A proline in a loop, ringed by side chains of the starting minibinder, is the landmark of this site on the endoribonuclease YbeY. The site also takes in several strands and a helix.

Target: MSVELQIASDCSELPEQQSLIDWVKLGLQQQKDAEVVIRLVDEDESAALNEAYRQKKGPTNVLSFPFESPSGLPDGALSEETLGDLVICAPVVLREAEEQGKQAAAHWAHMVIHGCLHLQGYDHINDDDAQVMELLEIKLLNSIGIKNPYEG

Starting binder: SRLWEMEQVGMAFARLLRKAVREKDPKAAEFAEEFLEAHPDLEPKLKKLIKETLKAVKKKDYEKGEELRQKVLPEYFKVITEAAKKEVAEAAQ

Every structure and binding change here is computed by a model that judges predicted interfaces, and none is measured. Each step makes substitutions in the baseline, the best binder so far, and only a predicted gain carries them forward.

## Step 1

What do Ala12→Trp and Phe77→Asp do to the starting binder?

They bring a large predicted loss. Ala12 rests on target Pro70, and Phe77 on target Arg39 and Val87, but the variant cannot be placed reliably. Crowding at the loop or removal of a nonpolar face could be responsible.

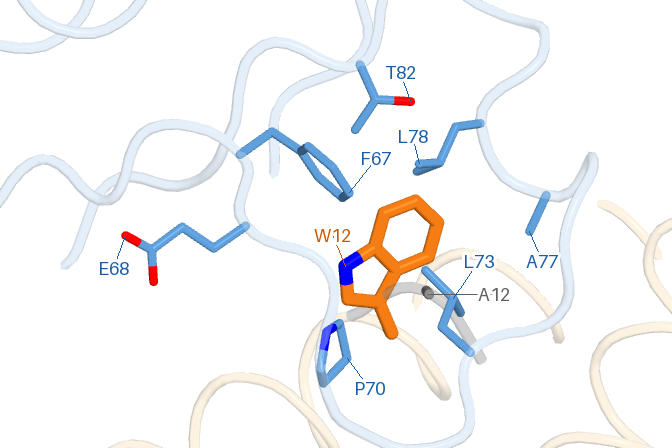
Ala12→Trp, with the old side chain gray, the new one orange, and target residues including Phe67, Pro70 and Leu73 blue. Dashes in these pictures mark polar contacts in a single prediction; the discussion ignores those that don't recur across predictions.

## Step 2

How do Glu63→Asp and Pro74→Lys compare with the baseline?

Predicted binding is about the same. Position 63 has no lasting target contact either way, and lysine gives up proline's contact with target Gln6, which therefore seems dispensable.

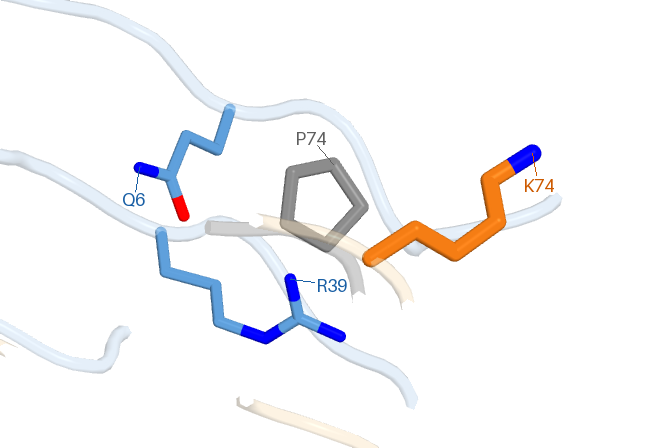
Pro74→Lys beside target Gln6 and Arg39.

## Step 3

What follows from Ala12→Asp and Leu73→Lys?

The design is less likely to bind, by the model. Lys73 trades packing on target Gln6 and Val37 for a salt bridge to target Asp85, and the binder shifts. Asp12 sets a charge against nonpolar target Phe67 and Pro70, probably a poor match.

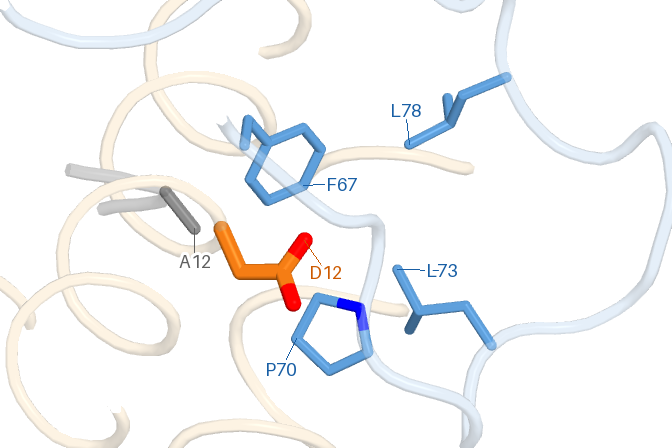
Ala12→Asp among target Phe67, Pro70, Leu73 and Leu78.

## Step 4

Where do Leu3→Ile and Ala38→Thr leave the design?

It is expected to bind about as well. Position 3 moves from target Tyr53 to Ala52, while Thr38 adds a hydrogen bond to the backbone of target Gly72. The effects may be small or may cancel.

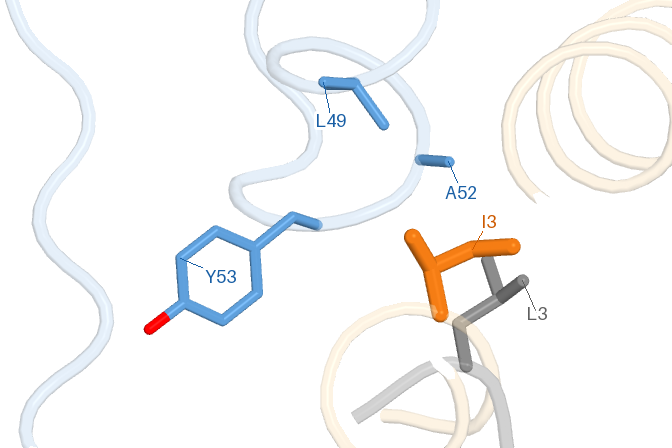
Leu3→Ile near target Leu49, Ala52 and Tyr53.

## Step 5

What is the effect of Glu34→Gln with Ala84→Leu?

The variant is expected to be a weaker binder. Position 34 stays against target Pro74. Ala84 only grazes the target helix, whereas leucine presses on target Glu51 and Ala52, where its bulk may be unwelcome.

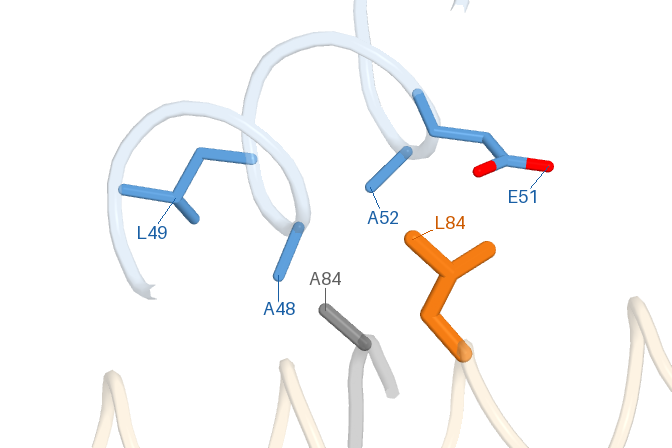
Ala84→Leu facing target Ala48, Leu49, Glu51 and Ala52.

## Step 6

How does the binder fare with Phe35→Leu and Val88→Ile?

It makes a predicted gain, and both substitutions join the baseline. Leu35 keeps target Gly72 and Leu73 but releases Pro70; Ile88 keeps target Glu51. Binder Met11 leaves target Val37 for Phe65, Phe67 and Gly84, so improved nonpolar packing may be the reason, though neither substitution is tested alone.

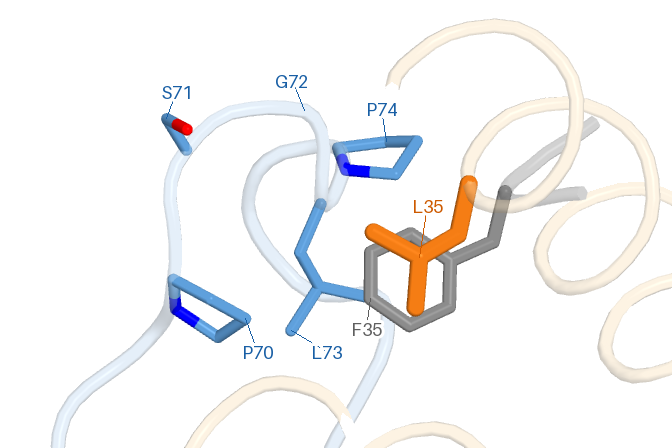
Phe35→Leu along target Pro70 to Pro74.

## Step 7

What happens with Gln8→Lys and Ala84→Leu?

By the model, the design is much less likely to bind. Lys8 forms a salt bridge with target Glu68 but forfeits glutamine's hydrogen bonds to the backbone of target Pro66 and Glu68, which may hold the loop in register. Leu84, moving from target Ala48 to Ala52, could share the blame.

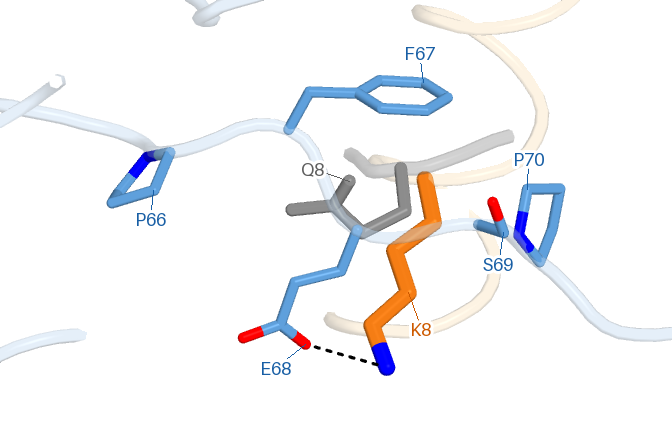
Gln8→Lys along target Pro66 to Pro70.

## Step 8

What comes of Arg18→His with Thr81→Arg?

The predicted loss is large. The shorter histidine loses a hydrogen bond to target Ser2 and a salt bridge to target Glu35, and binder Arg15 loses its bridge to target Asp85. Arg81 merely lies against target Glu45, as threonine does. Lost charge pairing is a plausible cause.

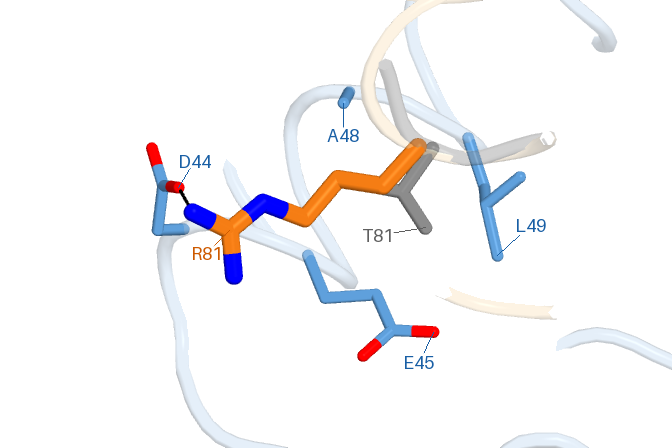
Thr81→Arg near target Asp44, Glu45, Ala48 and Leu49.

## Step 9

How do Pro74→Ala and Ile80→Asn affect the design?

It is expected to be a stronger binder and becomes the baseline. Ala74 only brushes target Gln6, where proline packs. Ile80 hardly reaches target Leu49, but Asn80 hydrogen-bonds to target Tyr53, perhaps putting an idle position to use. Binder Gln8 and Arg15 also gain bonds to the target backbone.

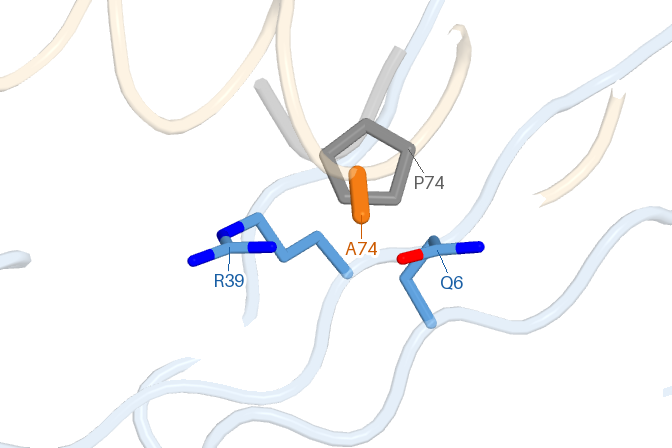
Pro74→Ala beside target Gln6 and Arg39.

## Step 10

What results from Leu35→Phe and Asn80→Ile?

Restoring these starting residues gives a predicted loss. Phe35 regains target Pro70, but Ile80 cannot keep the hydrogen bond to target Tyr53. At least one of Leu35 and Asn80 thus appears useful.

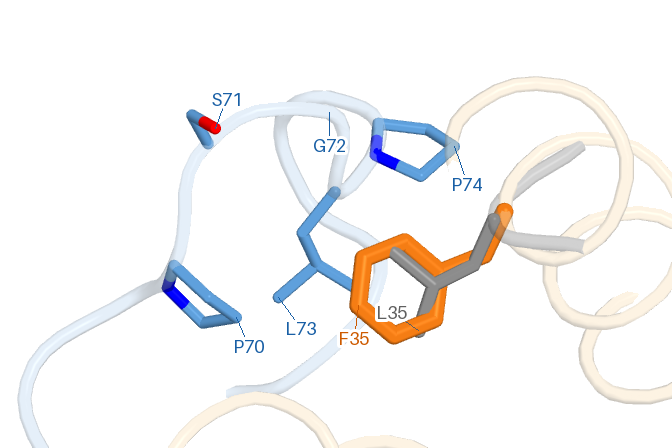
Leu35→Phe with target Pro70, Gly72 and Leu73.

## Step 11

What does the model make of Ala12→Met and Lys19→Tyr?

It finds the design less likely to bind. Met12 meets the same target residues as alanine, while Tyr19 exchanges a salt bridge to target Glu35 and packing on target Leu78 for contacts with target Ser79. The missing charge or the added bulk could account for it.

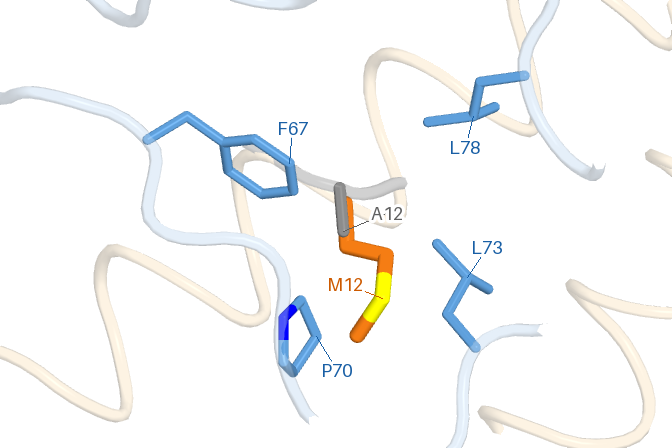
Ala12→Met among target Phe67, Pro70, Leu73 and Leu78.

## Step 12

How do Arg18→Asn and Phe31→Gln turn out?

A weaker binder is expected. Asn18 falls short of target Ser2 and Glu35, and binder Lys19 also loses its bridge to that glutamate, though binder Arg15 gains one. Gln31 still meets target Pro74 and Ala77, but a polar amide probably suits them less than a ring.

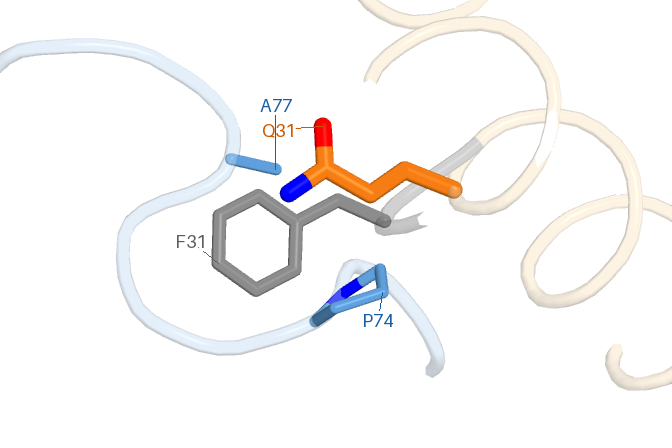
Phe31→Gln against target Pro74 and Ala77.

## Step 13

What about Phe31→Val with Ala84→Thr?

This pair gives a large predicted loss. Val31 retains target Pro74 and Ala77, Thr84 settles on target Ala52, and binder Glu34 slips off target Pro74. Such modest contact changes do not explain the size of the drop.

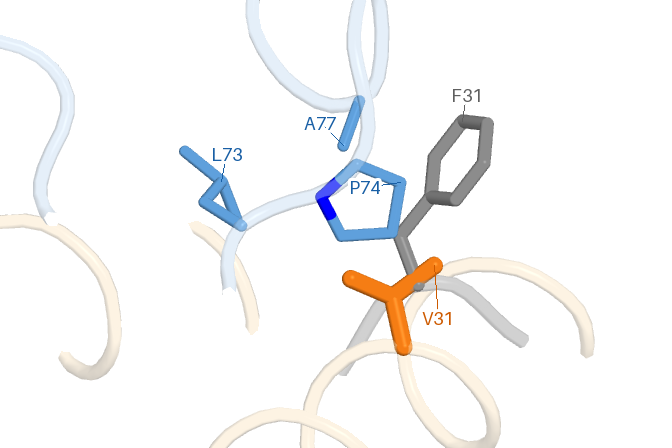
Phe31→Val beside target Leu73, Pro74 and Ala77.

## Step 14

Where do Trp4→His and Glu7→Met lead?

The design is about as likely to bind, by the model. His4 keeps the hydrogen bond to target Glu68 but leaves target Tyr53 and Phe65. Met7 covers both rings and removes a negative charge near target Asp85, which may compensate.

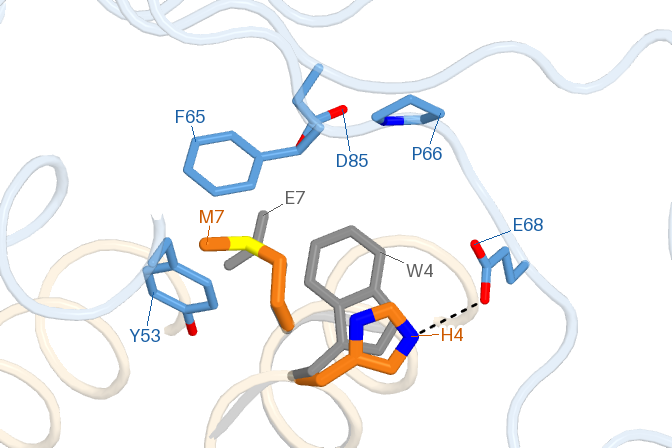
Trp4→His and Glu7→Met with target Tyr53, Phe65, Glu68 and Asp85.

## Step 15

What do Glu75→Gln and Tyr76→Lys bring?

They bring a predicted gain and enter the baseline. Position 75 makes no lasting target contact, while position 76 turns a hydrogen bond with target Asp85 into a salt bridge. Both substitutions make the binder's net charge more positive, which probably suits this acidic surface.

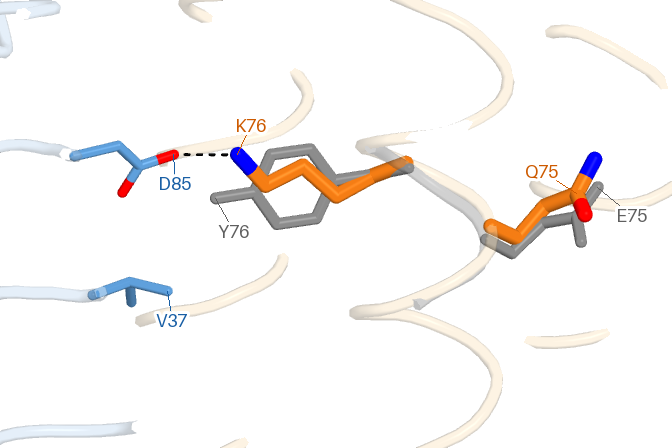
Tyr76→Lys and Glu75→Gln with target Val37 and Asp85.

## Step 16

How does the design respond to Ala74→Lys and Phe77→Tyr?

It is expected to be a much weaker binder. Tyr77 hydrogen-bonds to target Gln6 but loses packing on target Val37 and Asp85. Lys74 finds no steady partner and is tolerated in step 2, so the added hydroxyl is the likelier cause.

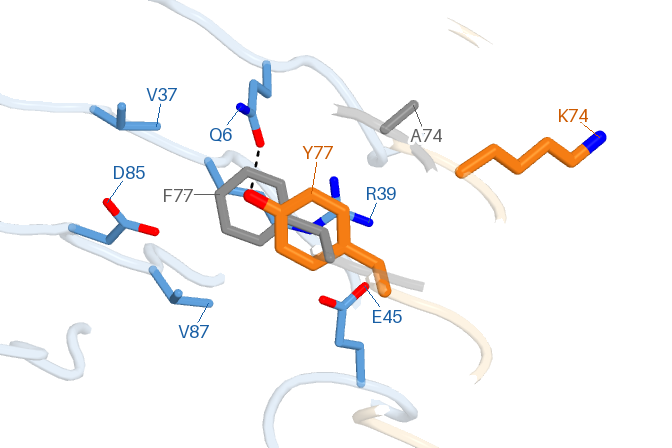
Phe77→Tyr and Ala74→Lys with target Gln6, Val37, Arg39 and Asp85.

## Step 17

What is the outcome of Leu3→Ile with Leu16→Val?

Predicted binding is essentially unchanged, and the baseline stands. Ile3 keeps its backbone hydrogen bond and packing with target Tyr53, and Val16 still reaches target Leu78. Similar nonpolar side chains seem acceptable here.

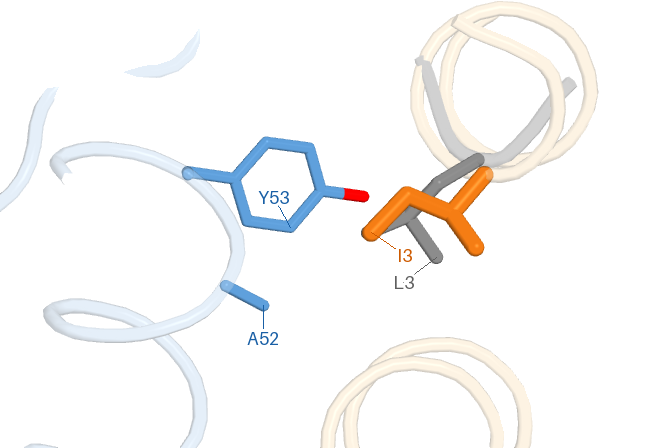
Leu3→Ile beside target Ala52 and Tyr53.

## What the predictions favor

The best design comes from step 15 and carries Phe35→Leu, Pro74→Ala, Glu75→Gln, Tyr76→Lys, Ile80→Asn and Val88→Ile, together a large predicted gain over the start.

Final binder: SRLWEMEQVGMAFARLLRKAVREKDPKAAEFAEELLEAHPDLEPKLKKLIKETLKAVKKKDYEKGEELRQKVLAQKFKVNTEAAKKEIAEAAQ

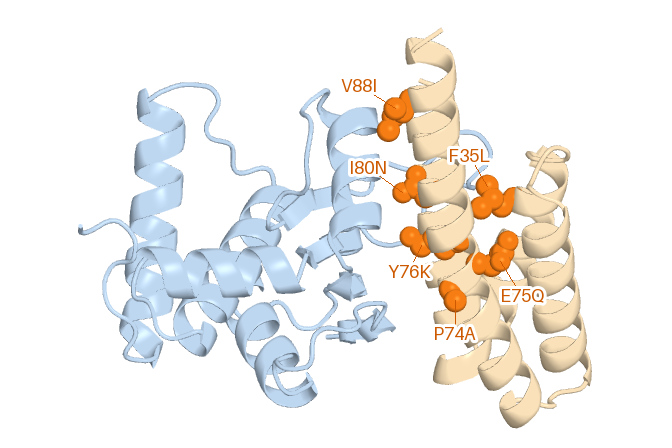
The final complex, with the target pale blue, the binder pale orange and the side chains that differ from the start as orange spheres.

Because substitutions come in pairs, preferences at single positions are inferences. Along the target's Phe65 to Leu78 stretch, the predictions favor a binder with Gln8 bonding to the backbone and a close nonpolar fit from Met11, a small Ala12, an aromatic Phe31 and Leu35. Over the acidic target strands, they favor positive binder residues at 15, 18, 19 and 76, alongside the plain ring of Phe77. At the target helix, they favor binder Asn80 bonding to target Tyr53, with a small Ala84 and a nonpolar Ile88 further along the binder.

The predicted losses argue against bulk or charge at binder position 12, enlarging 84, adding polarity at 77, replacing Gln8 or Phe31, and removing positive charges near target Glu35.